# Mutating a minibinder against ribosomal protein bL17

The target was the bacterial large ribosomal subunit protein bL17.

Target sequence: MEHHKKFRKFGRTADYRKAFVWNLTRSLLLHGRIKTTATRAKEIRSFAEKMITRAKRDTLANRRLMLEKFDAKTVKKLFSEIAPLYKERPGGYTRILKWGNRKNDAAAVSIIELVK

Starting binder: DEDEMSEEELQEMFQDMYEQFVIAVETGDPDEMAEMILDFLDEDDLEEFMYMMMNEDDGENFAAFMAIYNQ

A model of the two together, with the target as the first chain:
């Protein structure tokens, strides 16, 4: 029995990176704002805005697509609460605000939030 | 599968995750954020994440996380 087995949930590869970004996207949708690195904020914006645009069309196919990425609670909020807020807006559902640098590693940090 | 994360990149991700928890303690629901972290990290990464948290200047956030973890 070896401690170095390949049974990690994601491994430390591109999939792990993407899974973390998807978890942050979920947090943005559930809470309306998050604070993360500037680089991640831009990627989260891309994912979140694509998901909101698709969720404006509330169909079984679109709900199934979202369930591949998010849990049922998040999908319900996306279709029932978030997407309707932006029905009349073609895009630009989020904004990114510069925050400064993190104390521990000096990373450039931004806030990303849903636009009201 | 394409590029493996360096240890530096992994530690940066842990710092970002810690920041999310700190915000949740200050403004919202730390239970929900802690649950996300516990579900995301495997045991080895969680141990490393908690070790990083212990070395942060503010022990309040570590204590809050441990209270949830030990529930």
């Amino acid at each position: 029995m070896e401690h170095h087995k390949k049974f990690r949930k994601f491994g430390r590869t591109a999939d792990y990176r993407k899974a973390f970004v998807w978890n942050l996207t979920r947090s943005l949708l559930l809470h309306g704002r998050i604070k993360t690195t500037a680089t991640r904020a831009k990627e989260i914006r891309s994912f979140a805005e694509k998901m909101i645009t698709r969720a404006k069309r509330d169909t079984l196919a679109n709900r199934r697509l979202m369930l591949e990425k998010f849990d049922a609670k998040t999908v319900k909020k996306l279709f029932s609460e978030i997407a309707p807020l932006y029905k009349e807006r073609p895009g630009g559902y989020t904004r990114i605000l510069k925050w400064g640098n993190r104390k521990n590693d000096a990373a450039a940090v931004s806030i990303i939030e849903l636009v009201k | 599968d394409e590029d493996e994360m360096s240890e530096e990149e992994l530690q940066e991700m842990f710092q970002d995750m810690y920041e999310q928890f700190v915000i949740a303690v200050e403004t919202g629901d730390p239970d929900e954020m802690a649950e996300m972290i516990l579900d995301f990290l495997d045991e080895d990464d969680l141990e490393e994440f908690m070790y990083m948290m212990m070395n942060e200047d503010d022990g309040e956030n570590f204590a809050a996380f441990m209270a949830i973890y030990n529930q």

All structures and shifts in binding below were computed predictions, unchecked by experiment.

## 1. D1V

The binder's N-terminal D1 only grazed target A14. Valine scored level with the starting design, which remained the baseline. V1 made no lasting contact, suggesting that this tip contributed little.

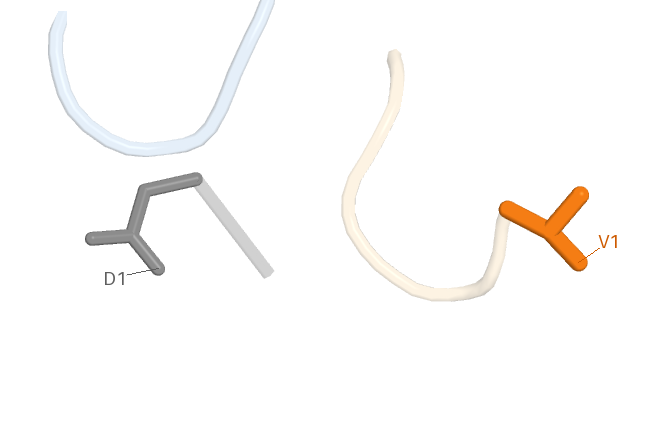
D1V, with no target residue near enough to draw (close-ups show old side chains in gray, new ones in orange and target residues in blue). These views use one predicted model apiece and draw its polar contacts as dashes; only those that persist from model to model count as bonds in the text.

## 2. E32Q

On binder helix 2, E32 lay against target H31 and formed a salt bridge with K73. Glutamine left predicted binding essentially unchanged and was not kept. Q32 still touched target K73, and binder M36 gained target R26, perhaps offsetting the lost charge pair.

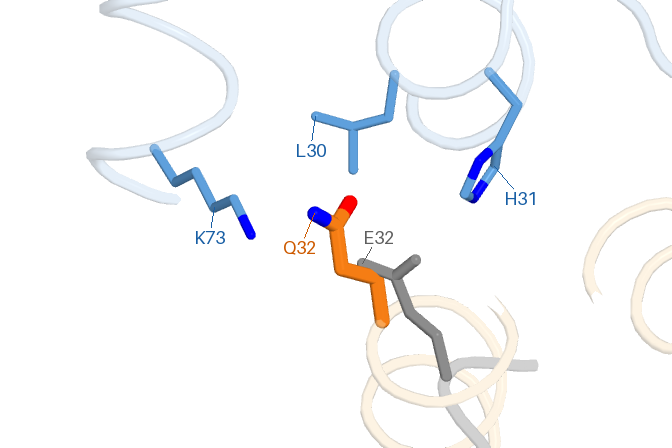
E32Q beside target L30, H31 and K73.

## 3. M5F/E12K

Binder loop residue M5 nestled against target R12, Y16 and R17, while E12 on helix 1 paired with target R40 and R102. The variant scored far below the baseline. It could not be placed reliably on the target. Charge repulsion from lysine was a plausible cause, but the rigid phenylalanine may have contributed.

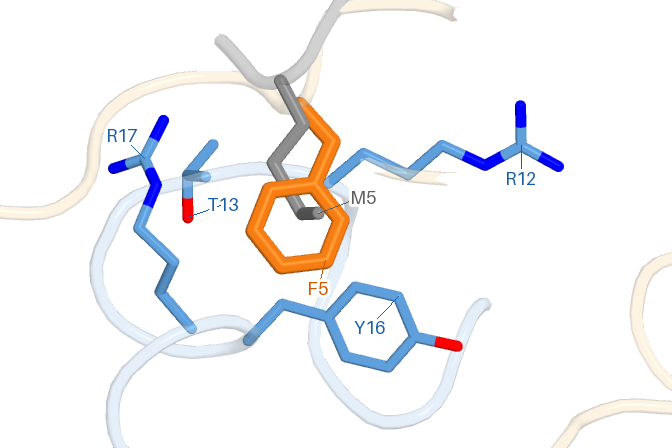
M5F overlaid on the earlier pose, with target R12, T13, Y16 and R17.

## 4. F40Y

F40, on binder helix 2, sat among target Y16, A19, F20 and N23. Adding a hydroxyl was predicted to diminish binding. No dependable pose emerged, so a poor fit for the polar group was only a guess.

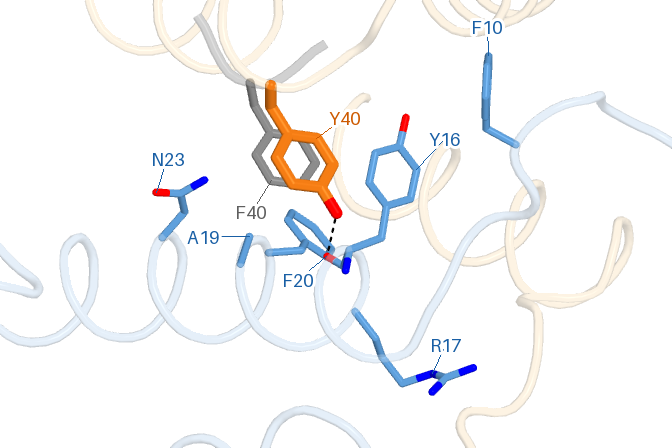
F40Y among target Y16, A19, F20 and N23.

## 5. F40W

Tryptophan put a larger ring in place of the same phenylalanine. It scored below the baseline. Its placement was uncertain too, though both results suggested a site with little spare room.

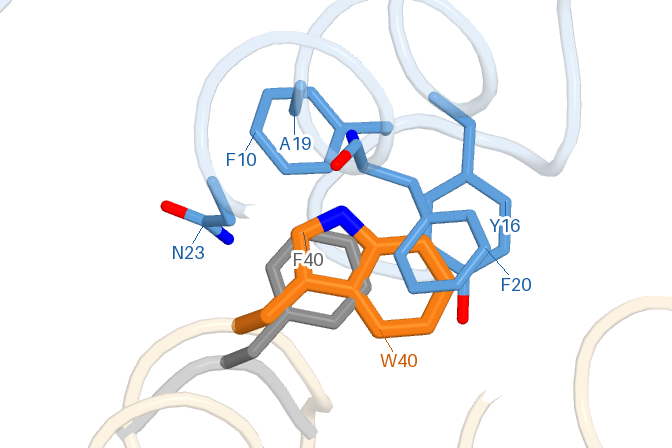
F40W near target Y16, A19, F20 and N23.

## 6. D42P

D42, in the loop after binder helix 2, had no stable target partner. Proline was predicted to boost binding and joined the baseline. P42 rested against target R8 and Y16, and neighboring binder E43 reached target K5. Proline restricts the backbone, so it may have steadied the loop while adding nonpolar surface.

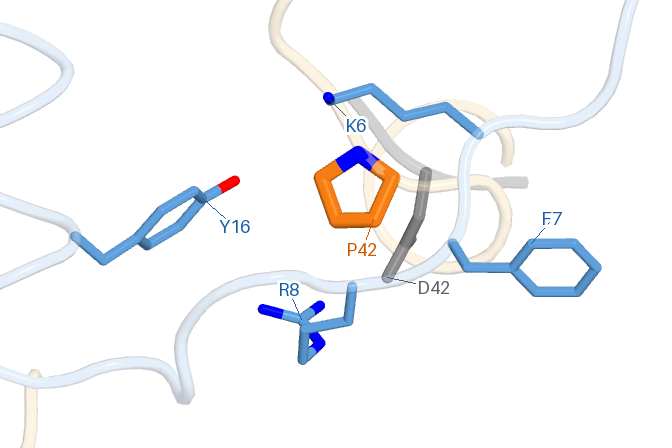
D42P with target K6, F7, R8 and Y16.

## 7. E35R/F40Y

Both mutations fell on binder helix 2, where E35 lacked a regular contact and F40 lay against target Y16, A19, F20 and N23. Together they were predicted to diminish binding sharply. R35 found no partner. Y40 hydrogen-bonded to the backbone of target Y16 but no longer touched N23. Tyrosine had already fared poorly alone, though the blame here could not be divided.

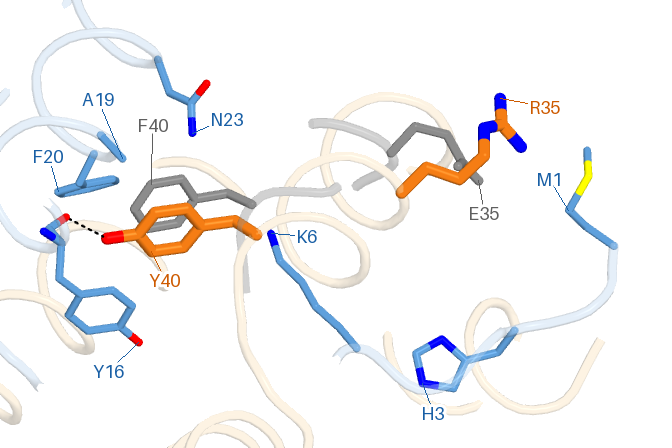
E35R/F40Y with target K6, Y16, A19, F20 and N23.

## 8. D16E

On binder helix 1, D16 touched target F20, hydrogen-bonded to T36 and formed salt bridges with R40 and R102. The longer glutamate scored below the baseline. It kept those partners and added the backbone of target T37, but binder E12 lost a hydrogen bond to target R102, and binder Q15 let go of target N104. Those losses may have outweighed the gain.

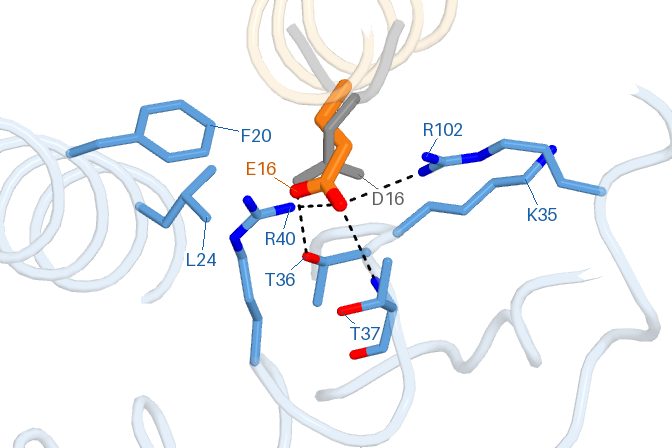
D16E among target F20, T36, T37, R40 and R102.

## 9. D16E/E19W/M33E

Here D16E came with mutations at binder E19, which paired with target K35 and R102, and binder M33, which brushed target S27 from helix 2. The trio scored above the baseline and replaced it.

E16 kept aspartate's partners, W19 spread over target K35, T36 and V109, and E33 hydrogen-bonded to target S27 and H31. The broad ring and new polar bonds may have compensated for D16E, but no single mutation could be credited.

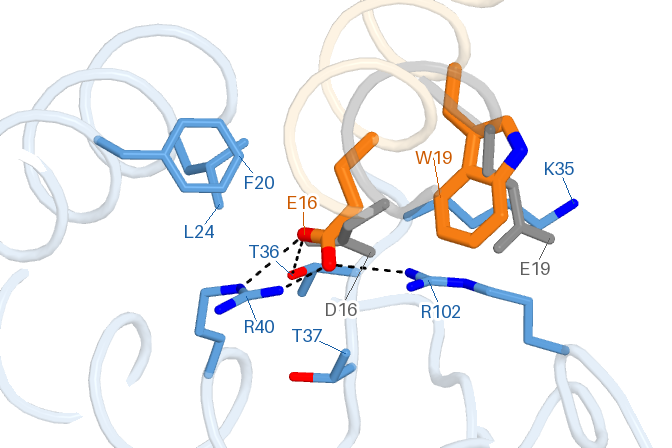
D16E and E19W with target F20, K35, T36, R40 and R102.

## 10. M17L/Q20M

Along binder helix 1, M17 touched target F20, while Q20 met target L24 and I34 and hydrogen-bonded to the K35 backbone. The pair was predicted to boost binding, and both were carried forward. L17 stayed on target F20, and M20 moved to target S27. More hydrophobic side chains may have suited this partly nonpolar surface, although the contacts offered no clear explanation.

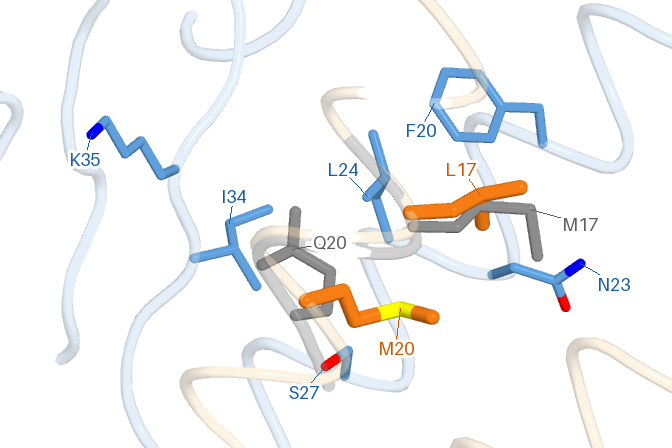
M17L/Q20M facing target F20, L24, S27, I34 and K35.

## 11. E16N

Binder E16 now contacted target F20 and T36 and formed a salt bridge with R40. Asparagine scored below the baseline. N16 preserved the first two contacts but not the salt bridge, suggesting that the negative charge mattered.

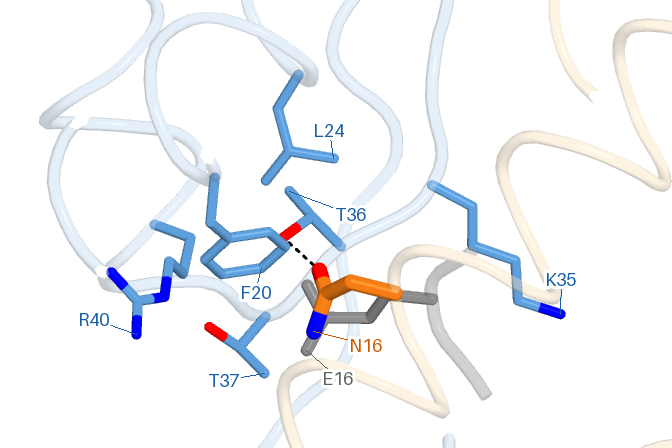
E16N beside target F20, T36 and R40.

## 12. F40W/L41R

Binder F40 pressed against target Y16, A19 and F20, while the adjoining loop residue L41 skimmed target Y16. Mutating both was predicted to diminish binding. W40 lost target A19, R41 stayed marginal, and binder M5 lost its backbone hydrogen bond to target R12. Tryptophan may again have been too bulky, though arginine's share was unknown.

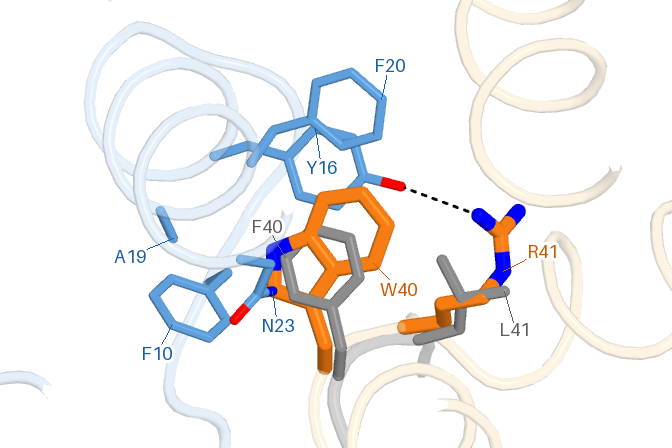
F40W/L41R near target F10, Y16, A19 and F20.

## 13. W19E

Binder W19 lay across target K35 and V109. With the original glutamate restored, the variant scored below the baseline. E19 touched target K35 and regained the R102 salt bridge but gave up V109. In this setting, broad nonpolar contact appeared to be worth more than a charge pair.

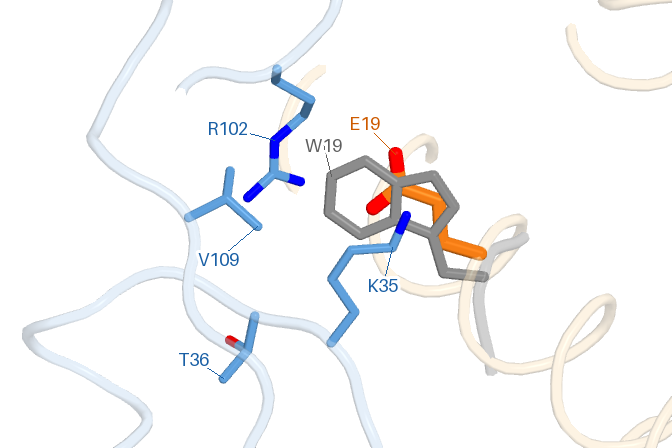
W19E with target K35, T36, R102 and V109.

## 14. L41E

Binder L41 made only glancing contact with target Y16. Glutamate was predicted to diminish binding greatly. E41 grazed target F10, G11 and R12, while binder D3, E4 and E9 lost contacts with target R12 or R17. Leucine may have supported the binder's own shape, since its slight target contact could not explain the drop.

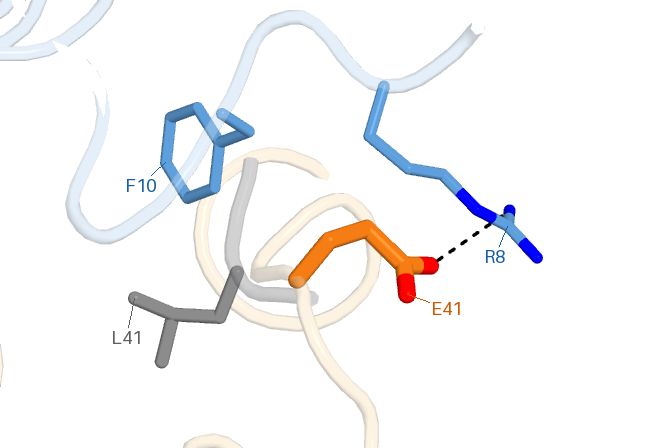
L41E near target R8 and F10, with the old binder overlaid on the new pose.

## 15. E9K

Early in binder helix 1, E9 formed a salt bridge with target R17. The charge reversal scored below the baseline. K9 had no lasting partner, and binder D3 and E4 also lost contacts. Repulsion between lysine and arginine probably loosened this end.

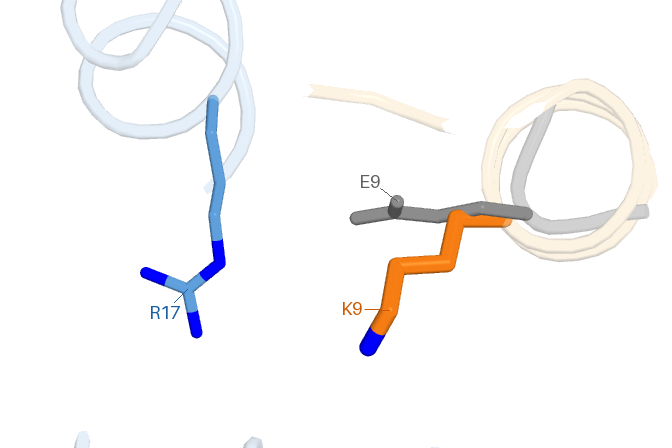
E9K beside target R17.

## 16. L17M/I23D

On binder helix 1, L17 touched target F20, and I23 leaned on target R33 and I34. This variant scored far below the baseline. M17 kept its partner and D23 formed a salt bridge with target K35, but the pose shifted. Losing isoleucine's hydrophobic packing seemed the likelier cause, though neither mutation was tested alone.

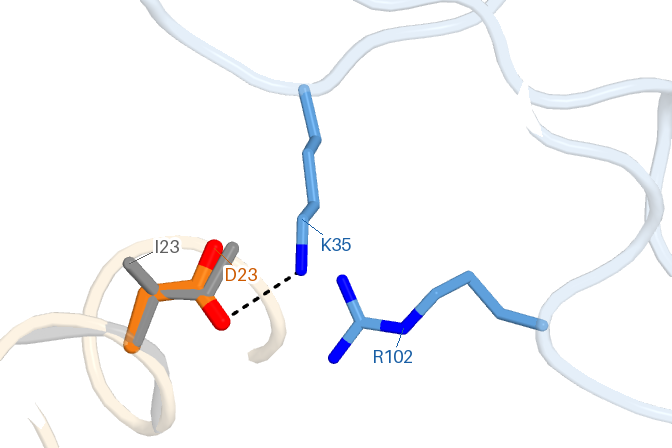
I23D near target K35 and R102, with the old binder overlaid on the new pose.

## 17. L41E/E43D

Binder L41 brushed target Y16, and E43 on helix 3 had no consistent partner. A large drop in binding was predicted for the pair. Both new residues made only faint contacts, while binder P42 lost target Y16 and binder D44 lost its salt bridge to target R8. L41E alone had also done badly, making it the likely culprit.

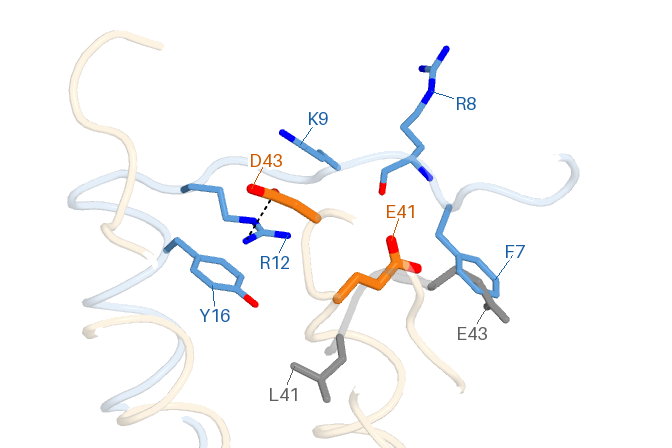
L41E/E43D with target R8, K9, R12 and Y16.

## 18. E32H

Binder E32 now touched target L30 and sat near another acid, target D71. Histidine was predicted to boost binding and was kept. H32 hydrogen-bonded to target D71 and lay against K73, plausibly turning repulsion into attraction. E32Q had removed the same charge without benefit, but in a design where E32 had a salt bridge to lose.

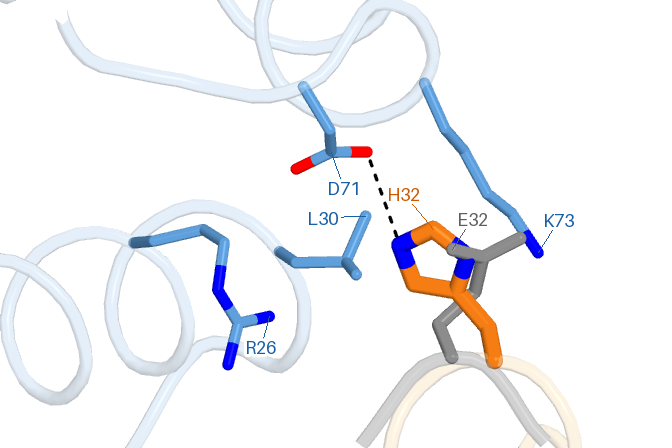
E32H among target R26, L30, D71 and K73.

## What bL17 wants from a binder

Variant 18 was the best design and scored far above the start, carrying D16E/M17L/E19W/Q20M/E32H/M33E/D42P.

Final binder: DEDEMSEEELQEMFQELYWMFVIAVETGDPDHEAEMILDFLPEDDLEEFMYMMMNEDDGENFAAFMAIYNQ

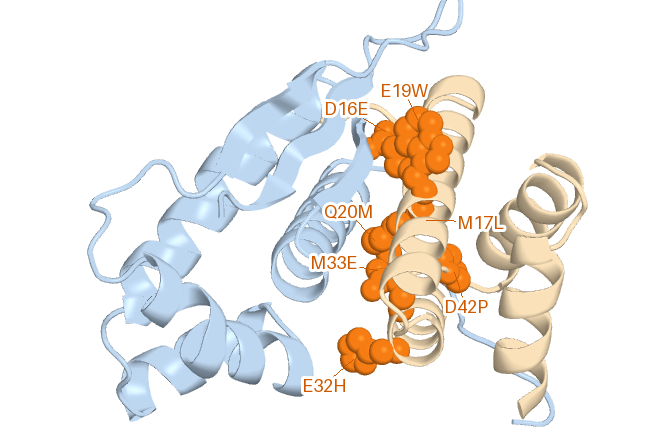
The final complex, with the target in pale blue, the binder in pale orange and mutated side chains as orange spheres.

The predictions favored a hydrophobic center, with binder M5, M13, L17 and F40 covering the patch around target Y16 and F20. Position 40 did best as phenylalanine, followed in the loop by leucine at 41 and proline at 42. Helix 1 extended the nonpolar face with tryptophan at 19 and, on less direct evidence, methionine at 20 and isoleucine at 23.

Around that center, the modelled interface matched binder acids to target arginines: E9 to R17, E12 and E16 to R40, E33 to R26, and D44 and D45 to R8 and R12. Near target D71, however, histidine was favored over glutamate at binder position 32.

The predictions argued against larger rings at binder position 40, lysine at 9, asparagine at 16, and acids at 19, 41 and probably 23. Even on this positively charged target, they favored keeping those hydrophobic side chains over adding more negative charge.